The starting design was an 88-residue helical minibinder against a CdiI immunity protein domain-containing protein from Enterococcus.

Starting design: MSEETRKTVKELSKLLDRAEEALKESAARRAARGLGPTETLKYAFEQVPILREKLSVVALGLVTPSLAEAIMGLVRRIAKKIIRRASR

Target sequence: MNNFFKYIEKGLSGEIDFFKFSIDLEHYLVDHYEEMCSENKEATLYLNDILPEETEKIEPGMNPSNFYEQVKKIVEKSKTL

Structure prediction before any mutation:
Amino acid sequence: MNNFFKYIEKGLSGEIDFFKFSIDLEHYLVDHYEEMCSENKEATLYLNDILPEETEKIEPGMNPSNFYEQVKKIVEKSKTL
Amino acid sequence: MSEETRKTVKELSKLLDRAEEALKESAARRAARGLGPTETLKYAFEQVPILREKLSVVALGLVTPSLAEAIMGLVRRIAKKIIRRASR
């Protein structure tokens, strides 16, 4: 899970275009699914269930701060699982 | 592989065809104005073959059912996002 949290920190910094980040995040969850499951299956299933709901809400021109706030909350909750 | 999964894979392949068509139309509209594709448009074009490859992994039965469902959901959501972005 540490590699995932590092990746999220980079995305939340605003360094990456937020349309690109929203898509890259979904790929990360799929590409690293088995590794993340081996580290913490409950957190991985939670993230795969809830994060795509937030990325799906992304519209061109919207303010990214609400998306970043929701992703941060979801990731912090995943650390408690 | 279940019949439902085979039907879904076929549906998603058609959705990717629509996404690719939308991207080509967007690029053509820009080209008619003497413009090259935006960085976002280039990134979206790159997504199509990546999503087709992920879908082929599902079609070949190379992943568990739970991962297959995650991949199919990812393909659906990203293809729809591409279509919405390209329609602007």

All structures and binding effects described here were predicted by computation, not measured.

The binder faced the target with its second and third helices. From helix 2, Thr40, Tyr43 and Gln47 lay along target Phe19, Lys20, Ile23 and His27, and Lys54 formed a salt bridge with target Asp31. From helix 3, Leu67, Ile71, Leu74 and Ile78 covered the target surface between Tyr33 and Ile23. The basic end of the binder, from Arg77 to Arg88, met target Phe19, Glu26 and the stretch from Pro52 to Pro60. Every replacement below was made in the binder, and each mutant was compared with the running best, initially this design.

## Mutant 1: positions 43 and 81

Tyr43 to Leu with Lys81 to Phe was predicted to be neutral and was not kept. Hydrogen bonds to target Asp24, Ser22 and the Thr55 backbone disappeared, and both new side chains rested against target Phe19. Binder Arg85 left that ring and paired with target Glu59. Gains and losses may have cancelled.

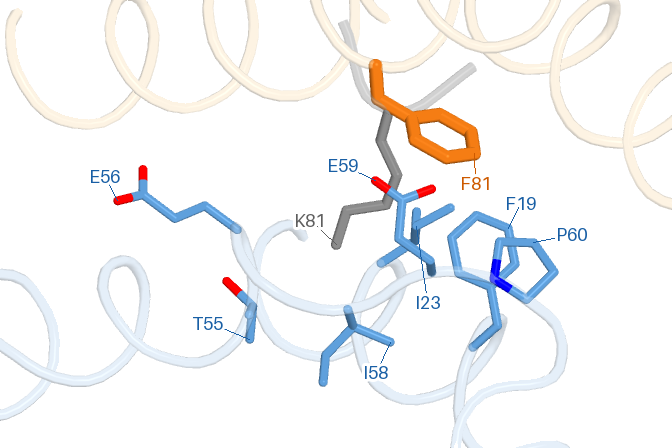
Lys81 to Phe, with the old side chain gray, the new one orange, and target residues including Phe19, Ile23 and Thr55 blue. Here and below, any dashes link polar atoms that lie close in one sampled model; the text counts only contacts that most of the models share.

## Mutant 2: positions 47 and 54

With Gln47 to Met and Lys54 to Glu, the modelled interface deteriorated sharply. The original residues had engaged target Ile23, His27 and Asp31, but the mutant could not be placed reliably. Repulsion between Glu54 and target Asp31 was a plausible cause, although this pair did not separate the two effects.

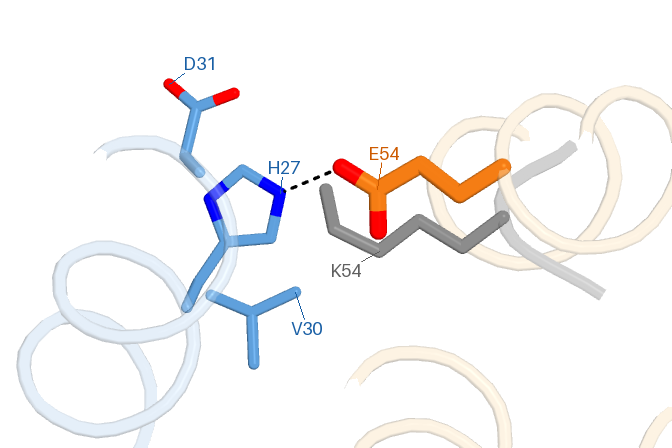
Lys54 to Glu beside target His27, Val30 and Asp31.

## Mutant 3: positions 50 and 67

Combining Ile50 to Met with Leu67 to Phe was predicted to be deleterious. Position 50 only grazed target His27 in either form. Phe67 reached target Val30 as well as Tyr33, but binder Ser66 lost its hydrogen bond to Tyr33 and Ile71 lost contact with Val30. The larger ring may have displaced its neighbours.

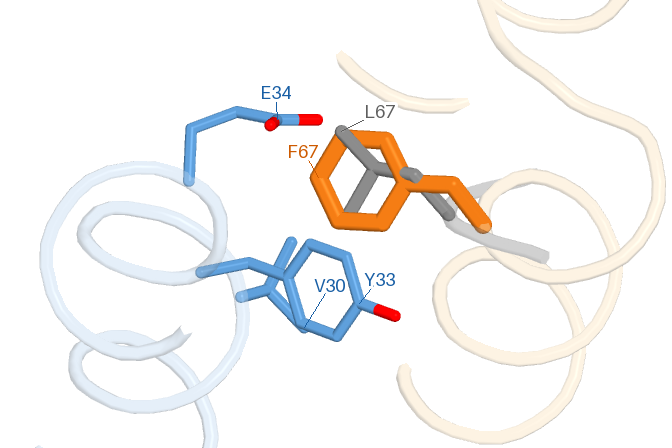
Leu67 to Phe with target Val30, Tyr33 and Glu34.

## Mutant 4: position 16

Leu16 to Ile improved the modelled interface, and this mutant became the running best. Neither side chain, on helix 1, made lasting contact with the target, although binder Lys54 now leaned on target Val30. A shift in packing between the binder's helices was possible, but the contacts offered no direct explanation.

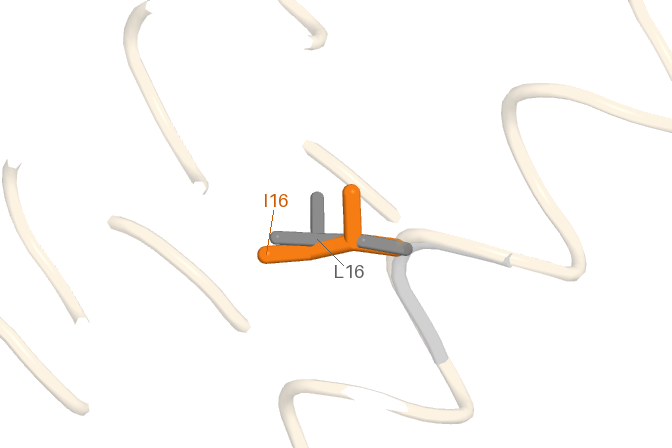
Leu16 to Ile, with no target residue near enough to be drawn.

## Mutant 5: positions 74 and 78

Leu74 to Asp together with Ile78 to Tyr was predicted to be strongly deleterious. The aliphatic pair had covered target Ile23, Glu26, His27 and Val30 at the centre of the site, and no dependable binding arrangement emerged without it. Burying a carboxylate near target Glu26, crowding by the tyrosine, or both could have been responsible.

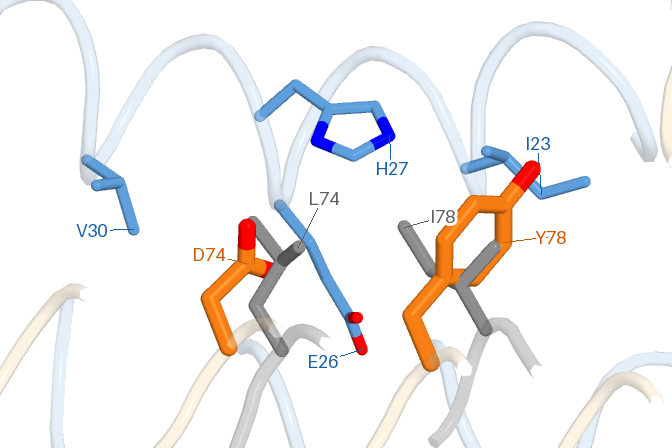
Leu74 to Asp and Ile78 to Tyr opposite target Ile23, Glu26, His27 and Val30.

## Mutant 6: position 81

After Lys81 to Ile, the modelled interface deteriorated. The lysine had lain across target Phe19 and Ile23 while hydrogen bonding to Ser22 and the Thr55 backbone; isoleucine retained only Phe19. The loss of reach and of a polar tip probably mattered. Phe81 had also given up these bonds in a neutral mutant, where its larger ring or the accompanying Leu43 may have compensated.

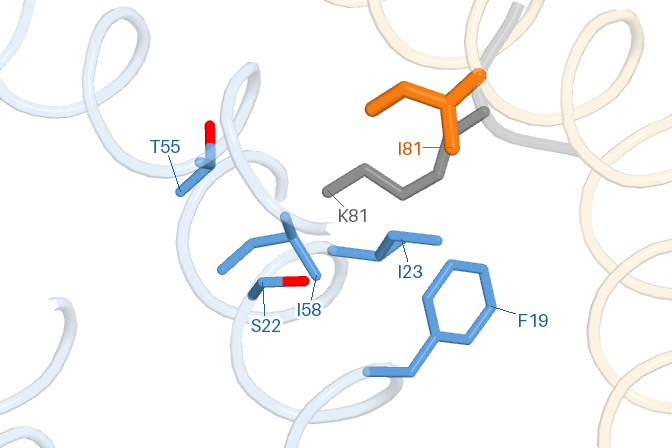
Lys81 to Ile among target Phe19, Ser22, Ile23 and Thr55.

## Mutant 7: positions 74 and 85

Leu74 to Met with Arg85 to Lys had a neutral predicted effect, so the running best stood. Methionine covered target Glu26, His27 and Val30 as leucine had, suggesting room for another flexible hydrophobic residue. Lys85 touched target Phe19 but not Pro60, and binder Lys54 drew away from target His27 and Val30.

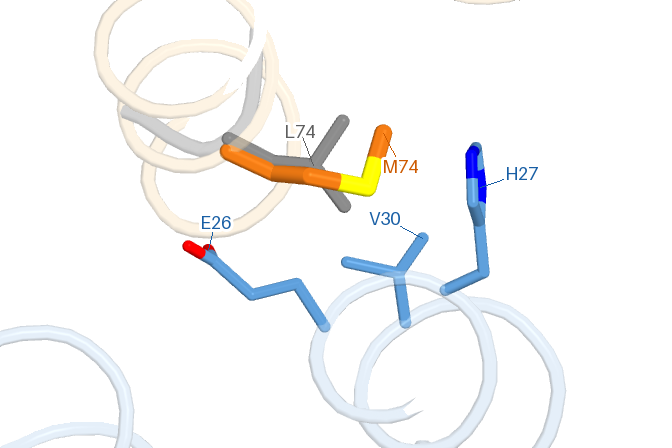
Leu74 to Met against target Glu26, His27 and Val30.

## Mutant 8: position 54

Lys54 to Tyr was predicted to be deleterious. Tyrosine preserved the packing against target His27 and Val30 and the hydrogen bond to His27, but offered Asp31 a hydrogen bond in place of a salt bridge. With so much else retained, the positive charge appeared to be what was missing.

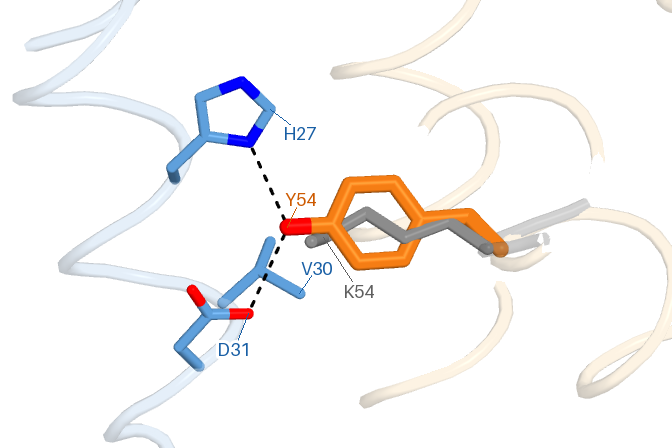
Lys54 to Tyr near target His27, Val30 and Asp31.

## Mutant 9: position 51

Leu51 to Gln caused the modelled interface to deteriorate. Leucine, on helix 2, had only brushed target His27, whereas glutamine hydrogen bonded to it. Binder Lys54 meanwhile lost its own bond to that histidine and its contact with target Val30, so the new bond may have come at the expense of a better arrangement.

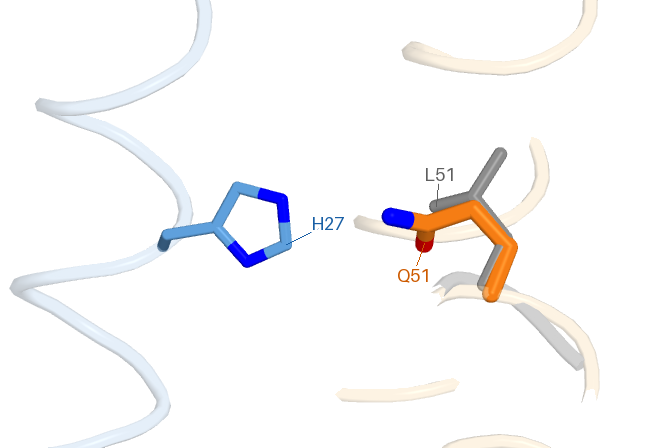
Leu51 to Gln next to target His27.

## Mutant 10: positions 1 and 43

Met1 to Pro with Tyr43 to Phe was predicted to be beneficial, and both replacements entered the running best. Position 1 had no persistent target contact before or after. Phe43 stayed against target Lys20 and Ile23 without the hydroxyl that had bonded to Asp24. That bond therefore seemed dispensable, though the gain could not be assigned to either replacement alone.

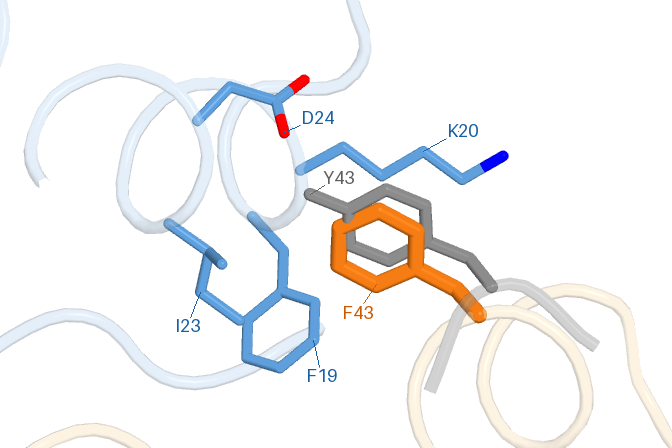
Tyr43 to Phe with target Phe19, Lys20, Ile23 and Asp24.

## Mutant 11: position 54

Lys54 to Glu, now on its own, was predicted to be strongly deleterious. Glutamate still hydrogen bonded to target His27, but put a negative charge beside Asp31 where the salt bridge had been. Reversing the charge cost more than removing it with tyrosine, consistent with attraction giving way to repulsion.

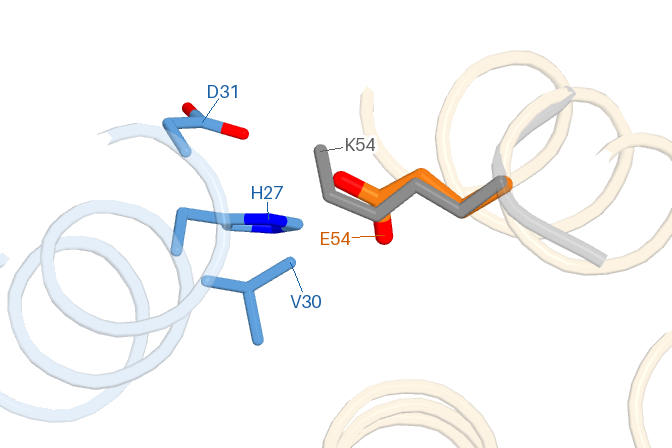
Lys54 to Glu facing target His27, Val30 and Asp31.

## Mutant 12: position 70

Ala70 to Val left the modelled interface about as good as before and was not retained. Alanine, on helix 3, had skimmed target Val30 and Asn48. Valine met target Tyr33, and binder Leu67 reached target Glu34, but the extra packing brought no evident advantage.

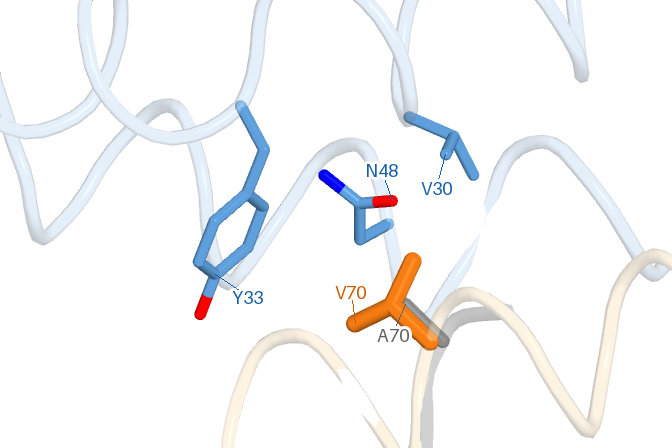
Ala70 to Val near target Val30, Tyr33 and Asn48.

## Mutant 13: position 85

With Arg85 to Ile, the modelled interface improved, giving a new running best. Arginine had by then touched only target Pro60, whereas isoleucine spanned Pro60 and Phe19. A branched hydrocarbon probably suited these nonpolar rings better than a long charged side chain. Binder Lys81 also gained a hydrogen bond to the backbone of target Glu56, while binder Thr40 left Phe19.

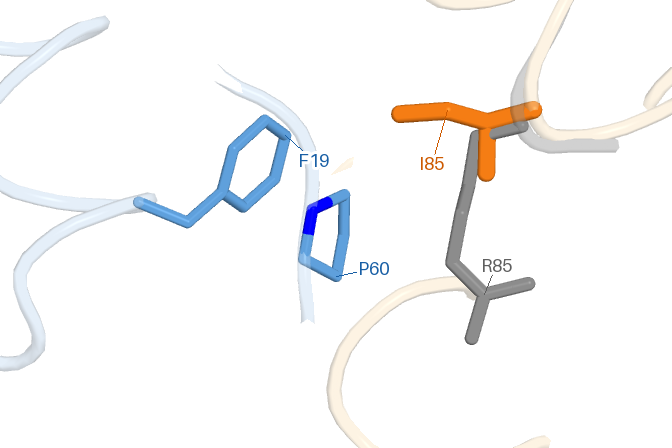
Arg85 to Ile beside target Phe19 and Pro60.

## Mutant 14: position 71

Ile71 to Met was predicted to be neutral, and isoleucine stayed. Either side chain rested on target Val30, suggesting that hydrophobic character mattered more here than exact shape.

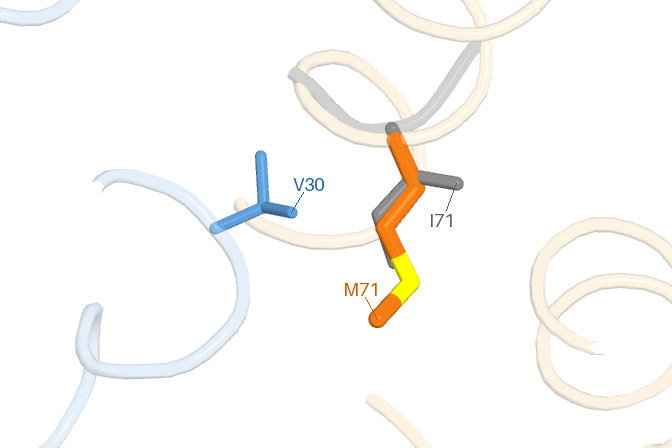
Ile71 to Met against target Val30.

## Mutant 15: position 84

For Arg84 to Glu, the prediction was neutral and the running best was unchanged. The salt bridge to target Glu59 vanished, as did the packing of binder Lys81 against target Glu56. This ion pair with a target loop apparently contributed less than the one made by Lys54.

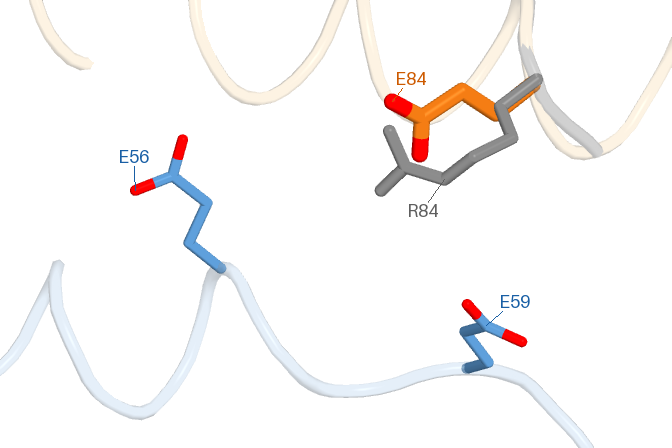
Arg84 to Glu with target Glu56 and Glu59.

## Mutant 16: positions 3 and 35

Glu3 to Pro with Leu35 to Glu made no appreciable difference to the modelled interface, and neither was carried forward. The positions lay at the start of helix 1 and in a loop, and neither engaged the target consistently in either form.

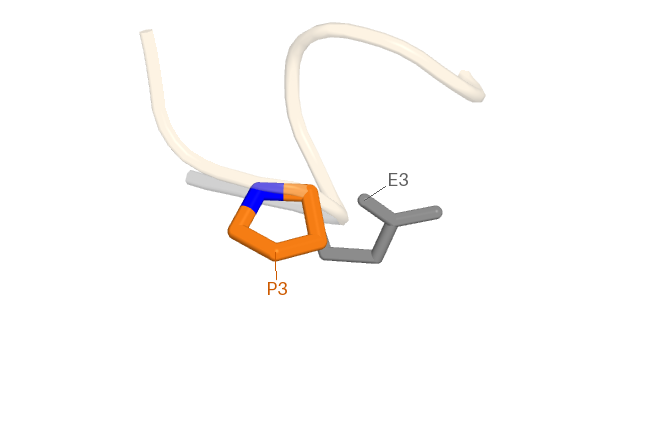
Glu3 to Pro, with no target residue close enough to show.

## Mutant 17: position 40

Thr40 to Tyr was predicted to be neutral and was not adopted. Threonine had touched target Pro60; tyrosine added packing against Phe19 and Asp17 and a hydrogen bond to Asp17. Binder Glu39 also formed a salt bridge with target Lys20. The contacts did not explain why these additions failed to help.

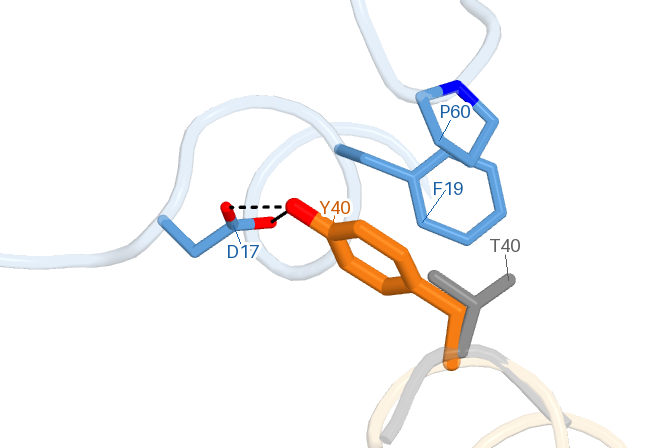
Thr40 to Tyr among target Asp17, Phe19 and Pro60.

## The overall best and the target's preferences

Mutant 13 was the overall best, with a modelled interface greatly improved over the start and a confidently predicted pose. It carried Met1 to Pro, Leu16 to Ile, Tyr43 to Phe and Arg85 to Ile.

Final design: PSEETRKTVKELSKLIDRAEEALKESAARRAARGLGPTETLKFAFEQVPILREKLSVVALGLVTPSLAEAIMGLVRRIAKKIIRIASR

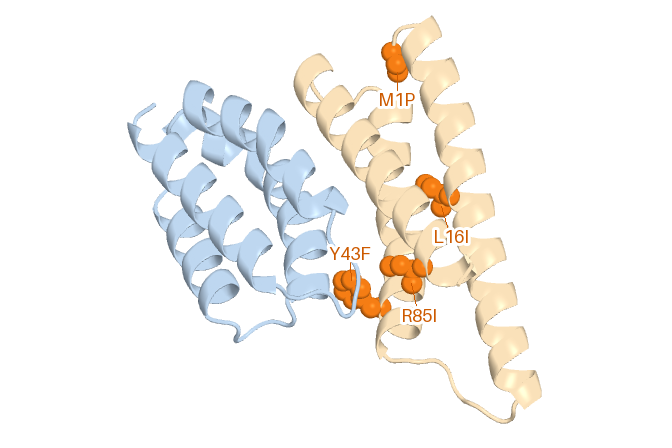
The whole final complex, with the target pale blue, the binder pale orange and side chains that differ from the start as orange spheres.

The predictions favored a hydrophobic binder face running from target Tyr33 past Val30, His27 and Ile23 to Phe19 and Pro60. Binder Leu67, Ile71, Leu74, Ile78 and Ile85 supplied aliphatic side chains and Phe43 an aromatic ring, with methionine tolerated at 71 and, in a paired replacement, at 74. Around this face, they favored a positive charge at 54 opposite target Asp31 and a long hydrogen bond donor at 81 reaching the target backbone near Thr55. Binder Gln47, Ser66 and Arg77 kept polar contacts with target His27, Tyr33 and Glu26, respectively, but were not tested individually. Away from the interface, isoleucine was preferred at 16.

The changes to avoid most, by these predictions, were an acid at 54 and the combination of Asp74 with Tyr78, followed by Tyr54, Ile81, Gln51 and the pairing of Met50 with Phe67. Additional contacts at binder positions 40 and 70 were not enough to improve predicted binding.